# Design review: a helical minibinder against a DUF5071 protein

The target is a DUF5071 domain-containing protein from Comamonadaceae. The surface the binder covers is built from several helices and their adjoining loops, where aliphatic side chains and a tryptophan lie among acidic and basic residues. The binder is a three-helix minibinder of 63 residues.

Target sequence: METTVHVKQLIAEEILFANGDEVLADLGNVVEKIRILERPRQLIPIIFRWAEENHPYVLDDNPFLHFIEEDIDFIPALEESINRKPTALTIWIVHRLANGETDRSKINHWVAILQRVLRHPRTDEICREDTESFISYHIKRHA

Starting design: SFTKKEVKKMLSELRELVKKVKDNENIQERLNIIEKALEEDGDPDEIALALLDVLIKIVRKMK

Here is the predicted structure of the unmutated complex.
């Protein structure tokens, strides 16, 4: 819709999250404000879309990652985000899902998703490198 | 998907938060633009994304 395009144009500014403790603290404070909202879990698909647009740097201590993982039904939104555009946020979550499994069949399921990320047309170079590292880790660990 | 009512609530909550921020004129202007888009029947999911971006800005300025 035309209003939607206008809003994106007005808010389209360079938001580059530098890696560092200040960025992690800022995201932690954002999560705390999100928790106060009436329906905080409805923001999970929006956080995925935000990551697709802003390319955040993500490690296993990222506050958005942990907030998403608290939801008992986040996997459909995760899969939709991966289909649109794999991000550091989504591949870290898949890596952690694989790392938490003991069933070889379920581990293979998540590794197969990471392998499909390598073939995804919108996967950027940094995301590709992290995904390759995660695949190697899981193959070596379960060899 | 968000409803119009849900994003109006989120907008209201962010307006209360921005009052605690010094030099908040730029953020207030962004909220005014977002509110106008909501009044013009903008896509609630796109408005929610814009409001999340504003929330991040609010948090960064409160330091």
């Amino acid at each position: 819709m035309e209003t939607t395009v206008h809003v994106k144009q007005l808010i389209a500014e360079e938001i580059l999250f530098a890696n560092g403790d200040e960025v992690l603290a800022d995201l932690g404070n954002v999560v705390e404000k999100i928790r106060i909202l009436e329906r905080p879990r409805q923001l999970i698909p929006i956080i995925f879309r935000w990551a697709e647009e802003n390319h955040p740097y993500v490690l296993d201590d990222n506050p958005f990652l942990h907030f998403i993982e608290e939801d008992i039904d986040f996997i459909p939104a995760l899969e939709e985000s991966i289909n649109r555009k794999p991000t550091a946020l989504t591949i870290w979550i898949v890596h952690r899902l694989a790392n938490g499994e003991t069933d070889r069949s379920k581990i293979n399921h998540w590794v197969a998703i990471l392998q499909r990320v390598l073939r995804h047309p919108r996967t950027d170079e940094i995301c590709r490198e992290d995904t390759e590292s995660f695949i190697s880790y899981h193959i070596k660990r379960h060899a | 998907s968000f409803t119009k009512k849900e994003v109006k609530k989120m907008l209201s909550e962010l307006r209360e938060l921005v009052k605690k921020v010094k030099d908040n004129e730029n953020i207030q202007e962004r909220l005014n633009i977002i509110e106008k888009a909501l009044e013009e029947d903008g896509d609630p999911d796109e408005i929610a994304l814009a409001l999340l971006d504003v929330l991040i800005k609010i948090v960064r300025k409160m330091k």

All structures and binding outcomes here are model predictions, and experiments might show something different. Each trial alters the current lead, the best design up to that point.

## Helix 3 and the loop leading into it

Trial 1 makes the change D53F in binder helix 3, where the aspartate only grazes target Ile11 and Trp50. Predicted affinity rises, and the variant becomes the current lead. The phenylalanine rests against target Ile11, Glu14 and Trp50. A nonpolar side chain probably covers this patch better, and removing a negative charge near target Glu14 may also help.

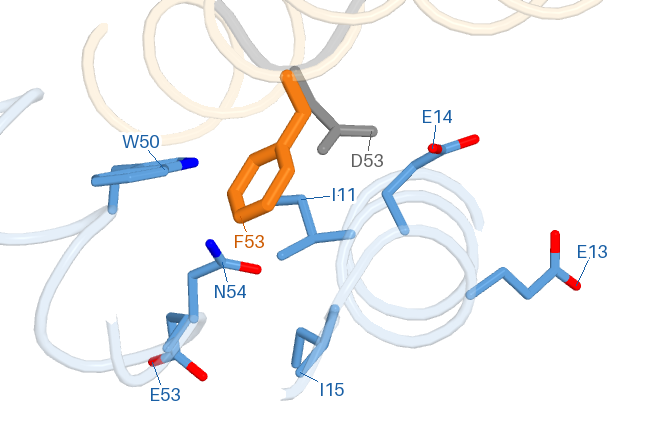
D53F, with the old side chain in gray, the new one in orange, and target residues including Ile11, Glu14 and Trp50 in blue. Only one of the repeated predictions is pictured each time, with dashes for its possible hydrogen bonds; the text counts only contacts that most of the models share.

Trial 2 tests V59L farther along helix 3, where the valine lies against target Asn29 and Val30. Predicted binding is far weaker. The variant cannot be placed reliably on the target, so its contacts are unknown. One inference is that the longer leucine does not fit where the two helices meet.

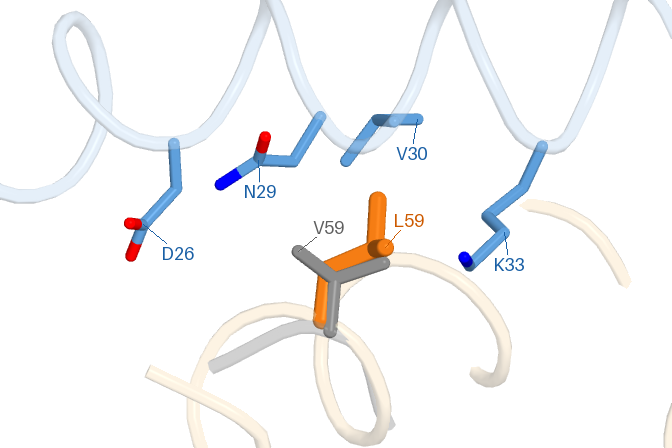
V59L laid onto the earlier design's pose, beside target Asp26, Asn29, Val30 and Lys33.

Trial 3 introduces G42Q in the binder loop before helix 3, at a glycine with no consistent target contact. Computed binding goes up, and the change is carried forward. The glutamine makes only light contact with target Thr4 and Val7. It may give the loop some hold on the target's N-terminal segment, though such faint contacts do not fully explain the gain.

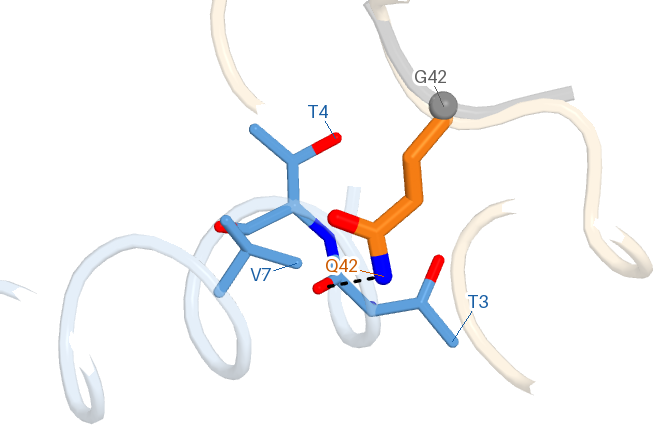
G42Q with target Thr3, Thr4 and Val7.

Trial 4 returns with V59I to the binder valine that meets target Asn29 and Val30. Predicted affinity falls steeply. Isoleucine keeps those neighbors and also reaches target Lys33. Elsewhere, binder Lys9 and Ile34 gain contacts with target Glu38 and Leu10, while binder Met10 and Glu13 lose theirs with target Leu43 and Leu37. Both leucine and isoleucine exceed valine by a single carbon, which suggests a space so tight that extra bulk shifts the binder.

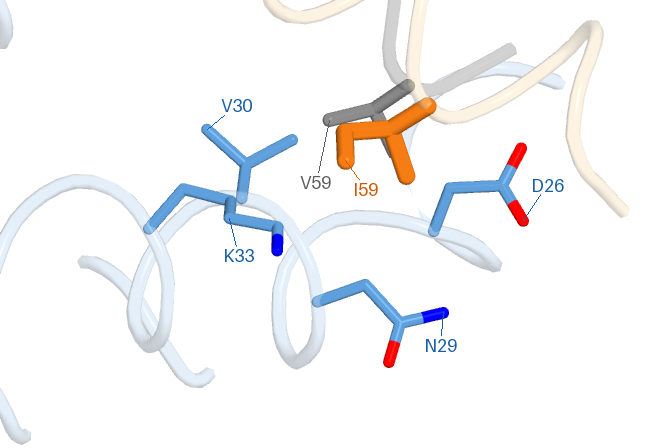
V59I beside target Asp26, Asn29, Val30 and Lys33.

In trial 5, L55R replaces a helix 3 leucine that sits against target Val30 and Lys33. The modelled interface deteriorates badly, and no dependable bound arrangement emerges. The leucine probably covers the valine and the hydrocarbon stem of the lysine, whereas arginine would bring a hard-to-bury charge close to another positive group.

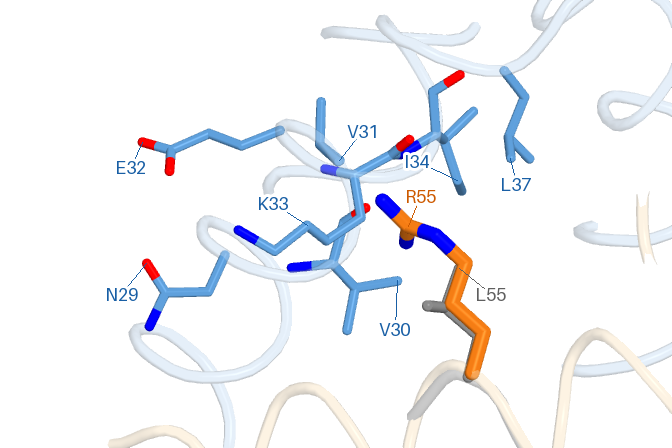
L55R superimposed on the earlier design's pose, with target Val30, Lys33, Ile34 and Leu37.

Trial 6 makes I56M, also in helix 3, where the isoleucine touches target Val30 and Trp50. Predicted binding is reduced. Methionine retains both and extends to target Phe64, but binder Arg60 loses its packing against target Asp26, and binder Lys63 loses its salt bridge to the same residue. The longer, more flexible side chain may reach deeper at the cost of unseating the end of the helix.

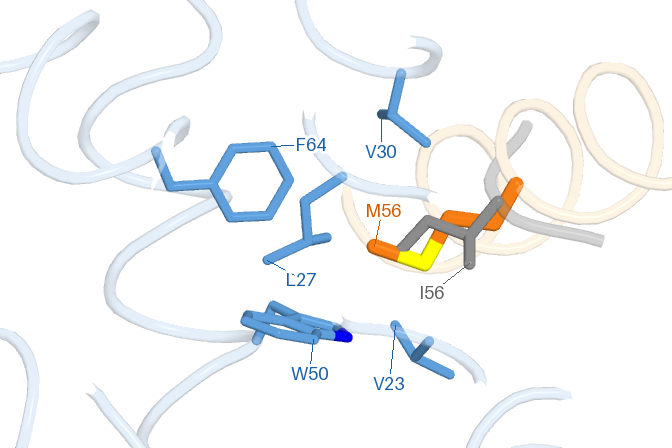
I56M among target Val23, Leu27, Val30, Trp50 and Phe64.

Trial 7 applies L49E to a helix 3 leucine surrounded by target Ile11, Ile46, Arg49 and Trp50. Computed binding goes down sharply. Of those target residues, the glutamate keeps only Ile11 and Ile46, and its charge lies close to target Glu53. Binder Glu46 switches its salt bridge from target Arg49 to Lys8, and binder Ile56 loses target Trp50. Lost hydrophobic packing and repulsion between the acids are the likely causes.

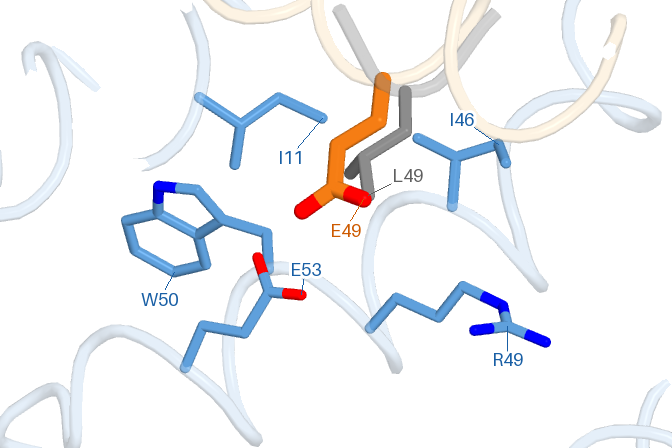
L49E with target Ile11, Ile46, Arg49, Trp50 and Glu53.

## Nonpolar contacts across the three helices

Trial 8 combines E13I in helix 1 with F53I in helix 3. Beforehand, binder Glu13 leans on target Leu37, and binder Phe53 on target Ile11, Glu14 and Trp50. Predicted binding is stronger, and both changes enter the current lead.

Binder Ile13 still meets target Leu37, while binder Ile53 keeps target Ile11 and Glu14 but gives up Trp50. Binder Lys9 gains a salt bridge to target Glu38, and binder Val59 now touches target Asp26. Isoleucine is plausibly a better partner for a leucine than glutamate is, but neither change can be credited alone. An aromatic ring at binder position 53 appears dispensable in this combination.

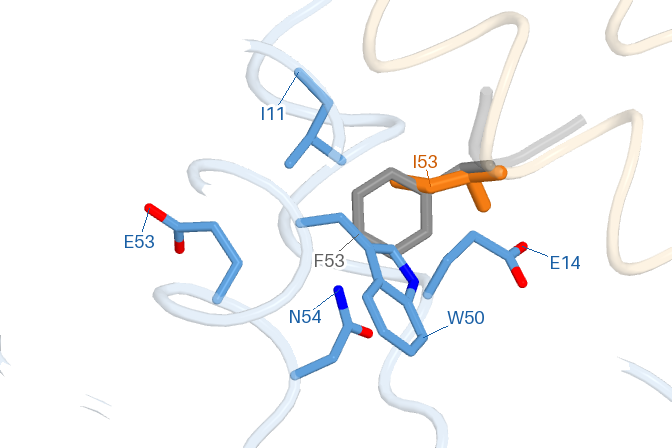
F53I with target Ile11, Glu14, Trp50, Glu53 and Asn54.

Trial 9 tries I13L at the helix 1 isoleucine facing target Leu37. Predicted binding is essentially unchanged, so the current lead keeps isoleucine. Leucine makes the same contact, and binder Lys9 adds packing against target Glu38. This site seems to accept either branching pattern.

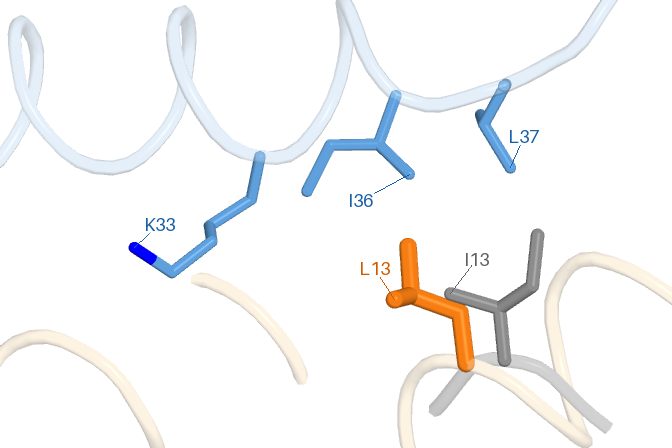
I13L beside target Lys33, Ile36 and Leu37.

Trial 10 moves to helix 2 with I33Q, where the isoleucine contacts target Val5 and Leu10. Computed binding stays about level, and the change is not kept. Glutamine touches the same residues. Binder Ile47 picks up target Val7, while binder Lys63 loses a salt bridge to target Glu22. The site may be open enough for glutamine's methylene groups to pack while its amide stays in water.

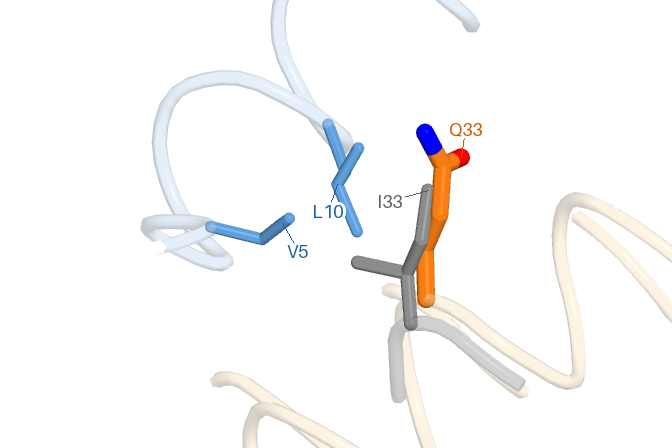
I33Q with target Val5 and Leu10.

Trial 11 pairs F2N, in the binder's N-terminal loop, with L52Q in helix 3. The phenylalanine covers target Gln42, Leu43 and Ile46, and the leucine covers target Ile46, Ile47 and Trp50. Predicted affinity falls a long way, with no trustworthy placement of the binder. Putting amides against this largely hydrophobic patch probably removes important packing, although the trial cannot show how the loss divides between the changes.

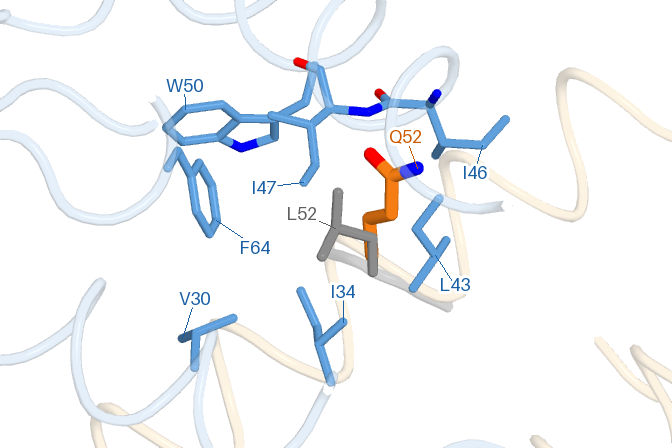
L52Q overlaid on the earlier design's pose, with target Leu43, Ile46, Ile47 and Trp50.

## Charged positions around the rim

Trial 12 makes K36Q in helix 2, at a lysine with no persistent partner on the target. Predicted affinity holds roughly steady, and the current lead stands. The glutamine just brushes target Thr3. Binder Arg60 gains contact with target Phe17, and binder Gln42 loses contact with target His6. The position probably lies too far out to contribute much.

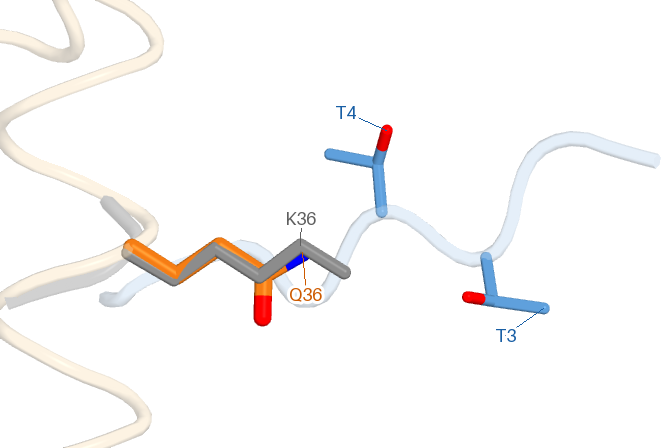
K36Q near target Thr3 and Thr4.

Trial 13 brings together E6Y in helix 1 and E40L in helix 2. Binder Glu6 forms a salt bridge with target Arg39 and a hydrogen bond with target Gln42, whereas binder Glu40 only skims target Thr4. The modelled interface deteriorates.

In place of the glutamate's interactions, the tyrosine hydrogen-bonds to the backbone of target Arg39. The leucine hardly reaches target Thr3. Binder Ser1 loses its backbone hydrogen bond to target Gln42, and the binder's own Gln42 parts from target His6. The missing salt bridge is a plausible cause, but E40L may share responsibility.

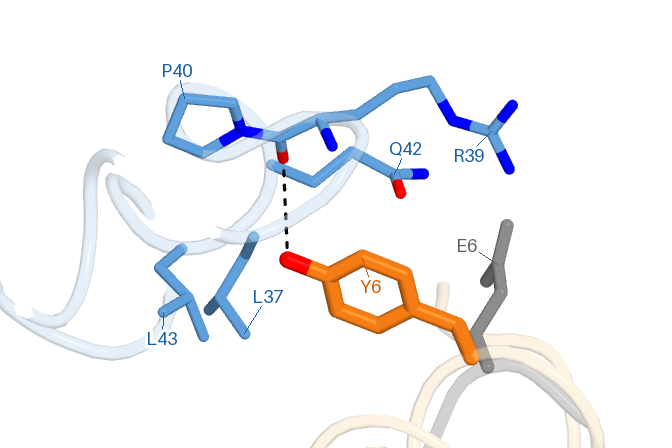
E6Y with target Leu37, Arg39, Pro40, Gln42 and Leu43.

Trial 14 tests E6I alone, replacing the same binder glutamate that engages target Arg39 and Gln42. Predicted binding is greatly reduced. Isoleucine makes only glancing contact with those residues and can supply neither a charge nor a side-chain hydrogen bond. Together with the tyrosine variant, this suggests that the glutamate's polar interactions are what this site needs.

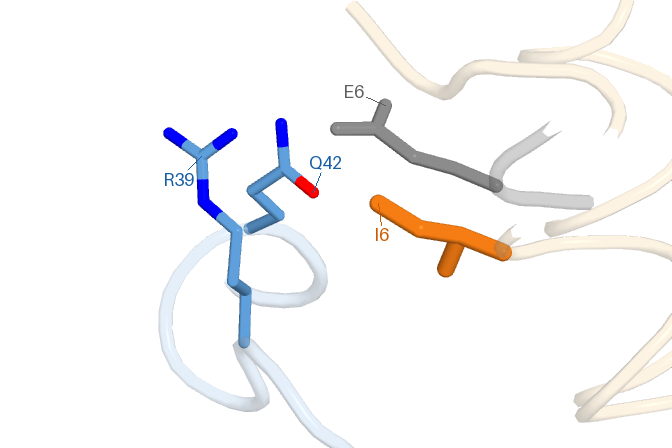
E6I beside target Arg39 and Gln42.

In trial 15, K57R alters a helix 3 lysine that lies along target Glu14 and forms a salt bridge with it. Computed binding is about the same, and lysine stays in the current lead. Arginine preserves the salt bridge without the packing, so either positive side chain seems to serve.

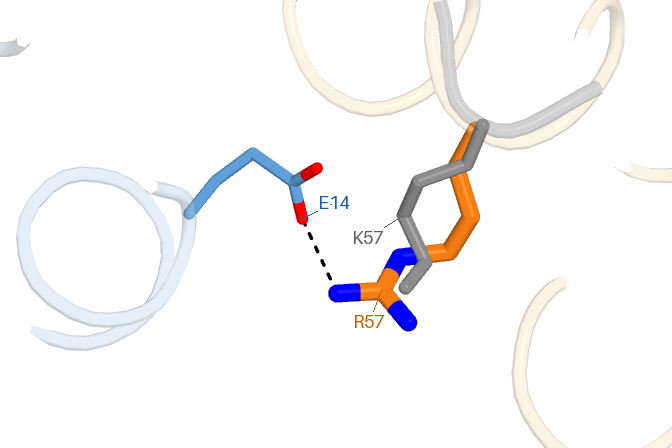
K57R with target Glu14.

Trial 16 places E46L near the start of helix 3, where the glutamate rests against target Lys8 and pairs with the charge of target Arg49. Predicted binding is much weaker. Leucine contacts target Val7, Lys8 and Ile11, but cannot form the salt bridge. Added nonpolar contact apparently does not compensate for removing an acid from between basic residues.

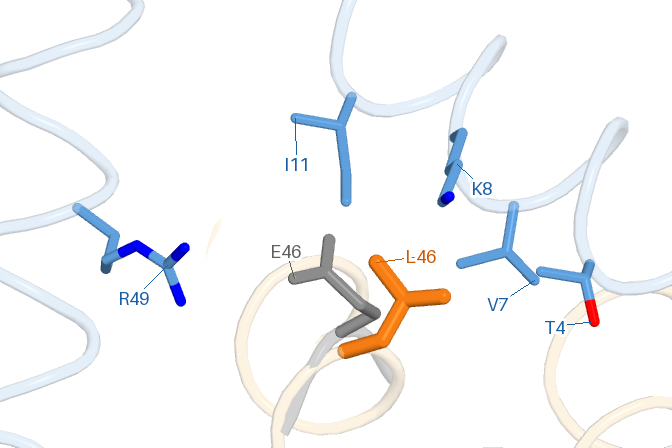
E46L among target Thr4, Val7, Lys8, Ile11 and Arg49.

## The whole interface

The best design is the one from trial 8, which carries E13I, G42Q and D53I relative to the start, the last by way of phenylalanine. Its predicted binding is far stronger than the starting design's, and its interface is modelled with confidence. Here binder Gln42 hydrogen-bonds to the backbone of target Val5 and Val7 and lies against target His6, which may explain the value of that loop change.

Best design: SFTKKEVKKMLSILRELVKKVKDNENIQERLNIIEKALEEDQDPDEIALALLIVLIKIVRKMK

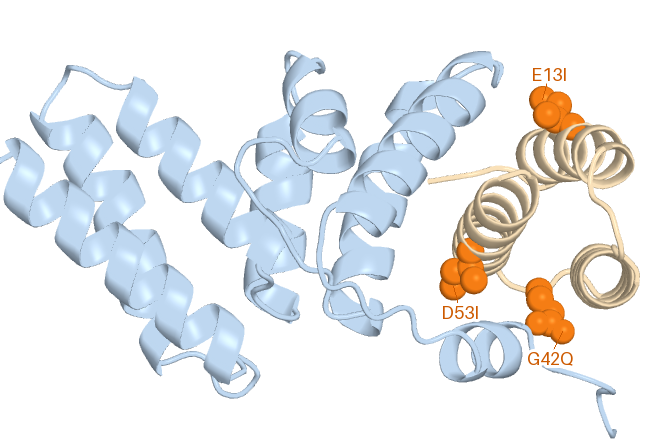
The whole final complex, with the target in pale blue, the binder in pale orange, and the side chains from E13I, G42Q and D53I as orange spheres.

## What this target wants from a binder

The predictions favor a nonpolar face on helix 3 set against target Ile11, Val30, Ile46 and Trp50. Binder Leu49, Leu55, Ile56 and Val59 carry this face. Binder Phe2 and Leu52 also look important, though they are tested only together. Shape matters as well as hydrophobicity: valine is preferred to leucine or isoleucine at binder position 59, and isoleucine to methionine at 56.

Around that core, the predictions favor glutamate at binder positions 6 and 46, opposite target Arg39 and Arg49, and glutamine over glycine at binder position 42. Nonpolar side chains suit binder positions 53 and 13, although the benefit at 13 is not isolated. Little changes in predicted binding between isoleucine and leucine at binder position 13, or with glutamine at 33 or 36, or arginine at 57.

The changes to avoid, on this computed evidence, are charges in the nonpolar face, extra bulk at binder position 59, and hydrophobic replacements for the glutamates that pair with the target's arginines.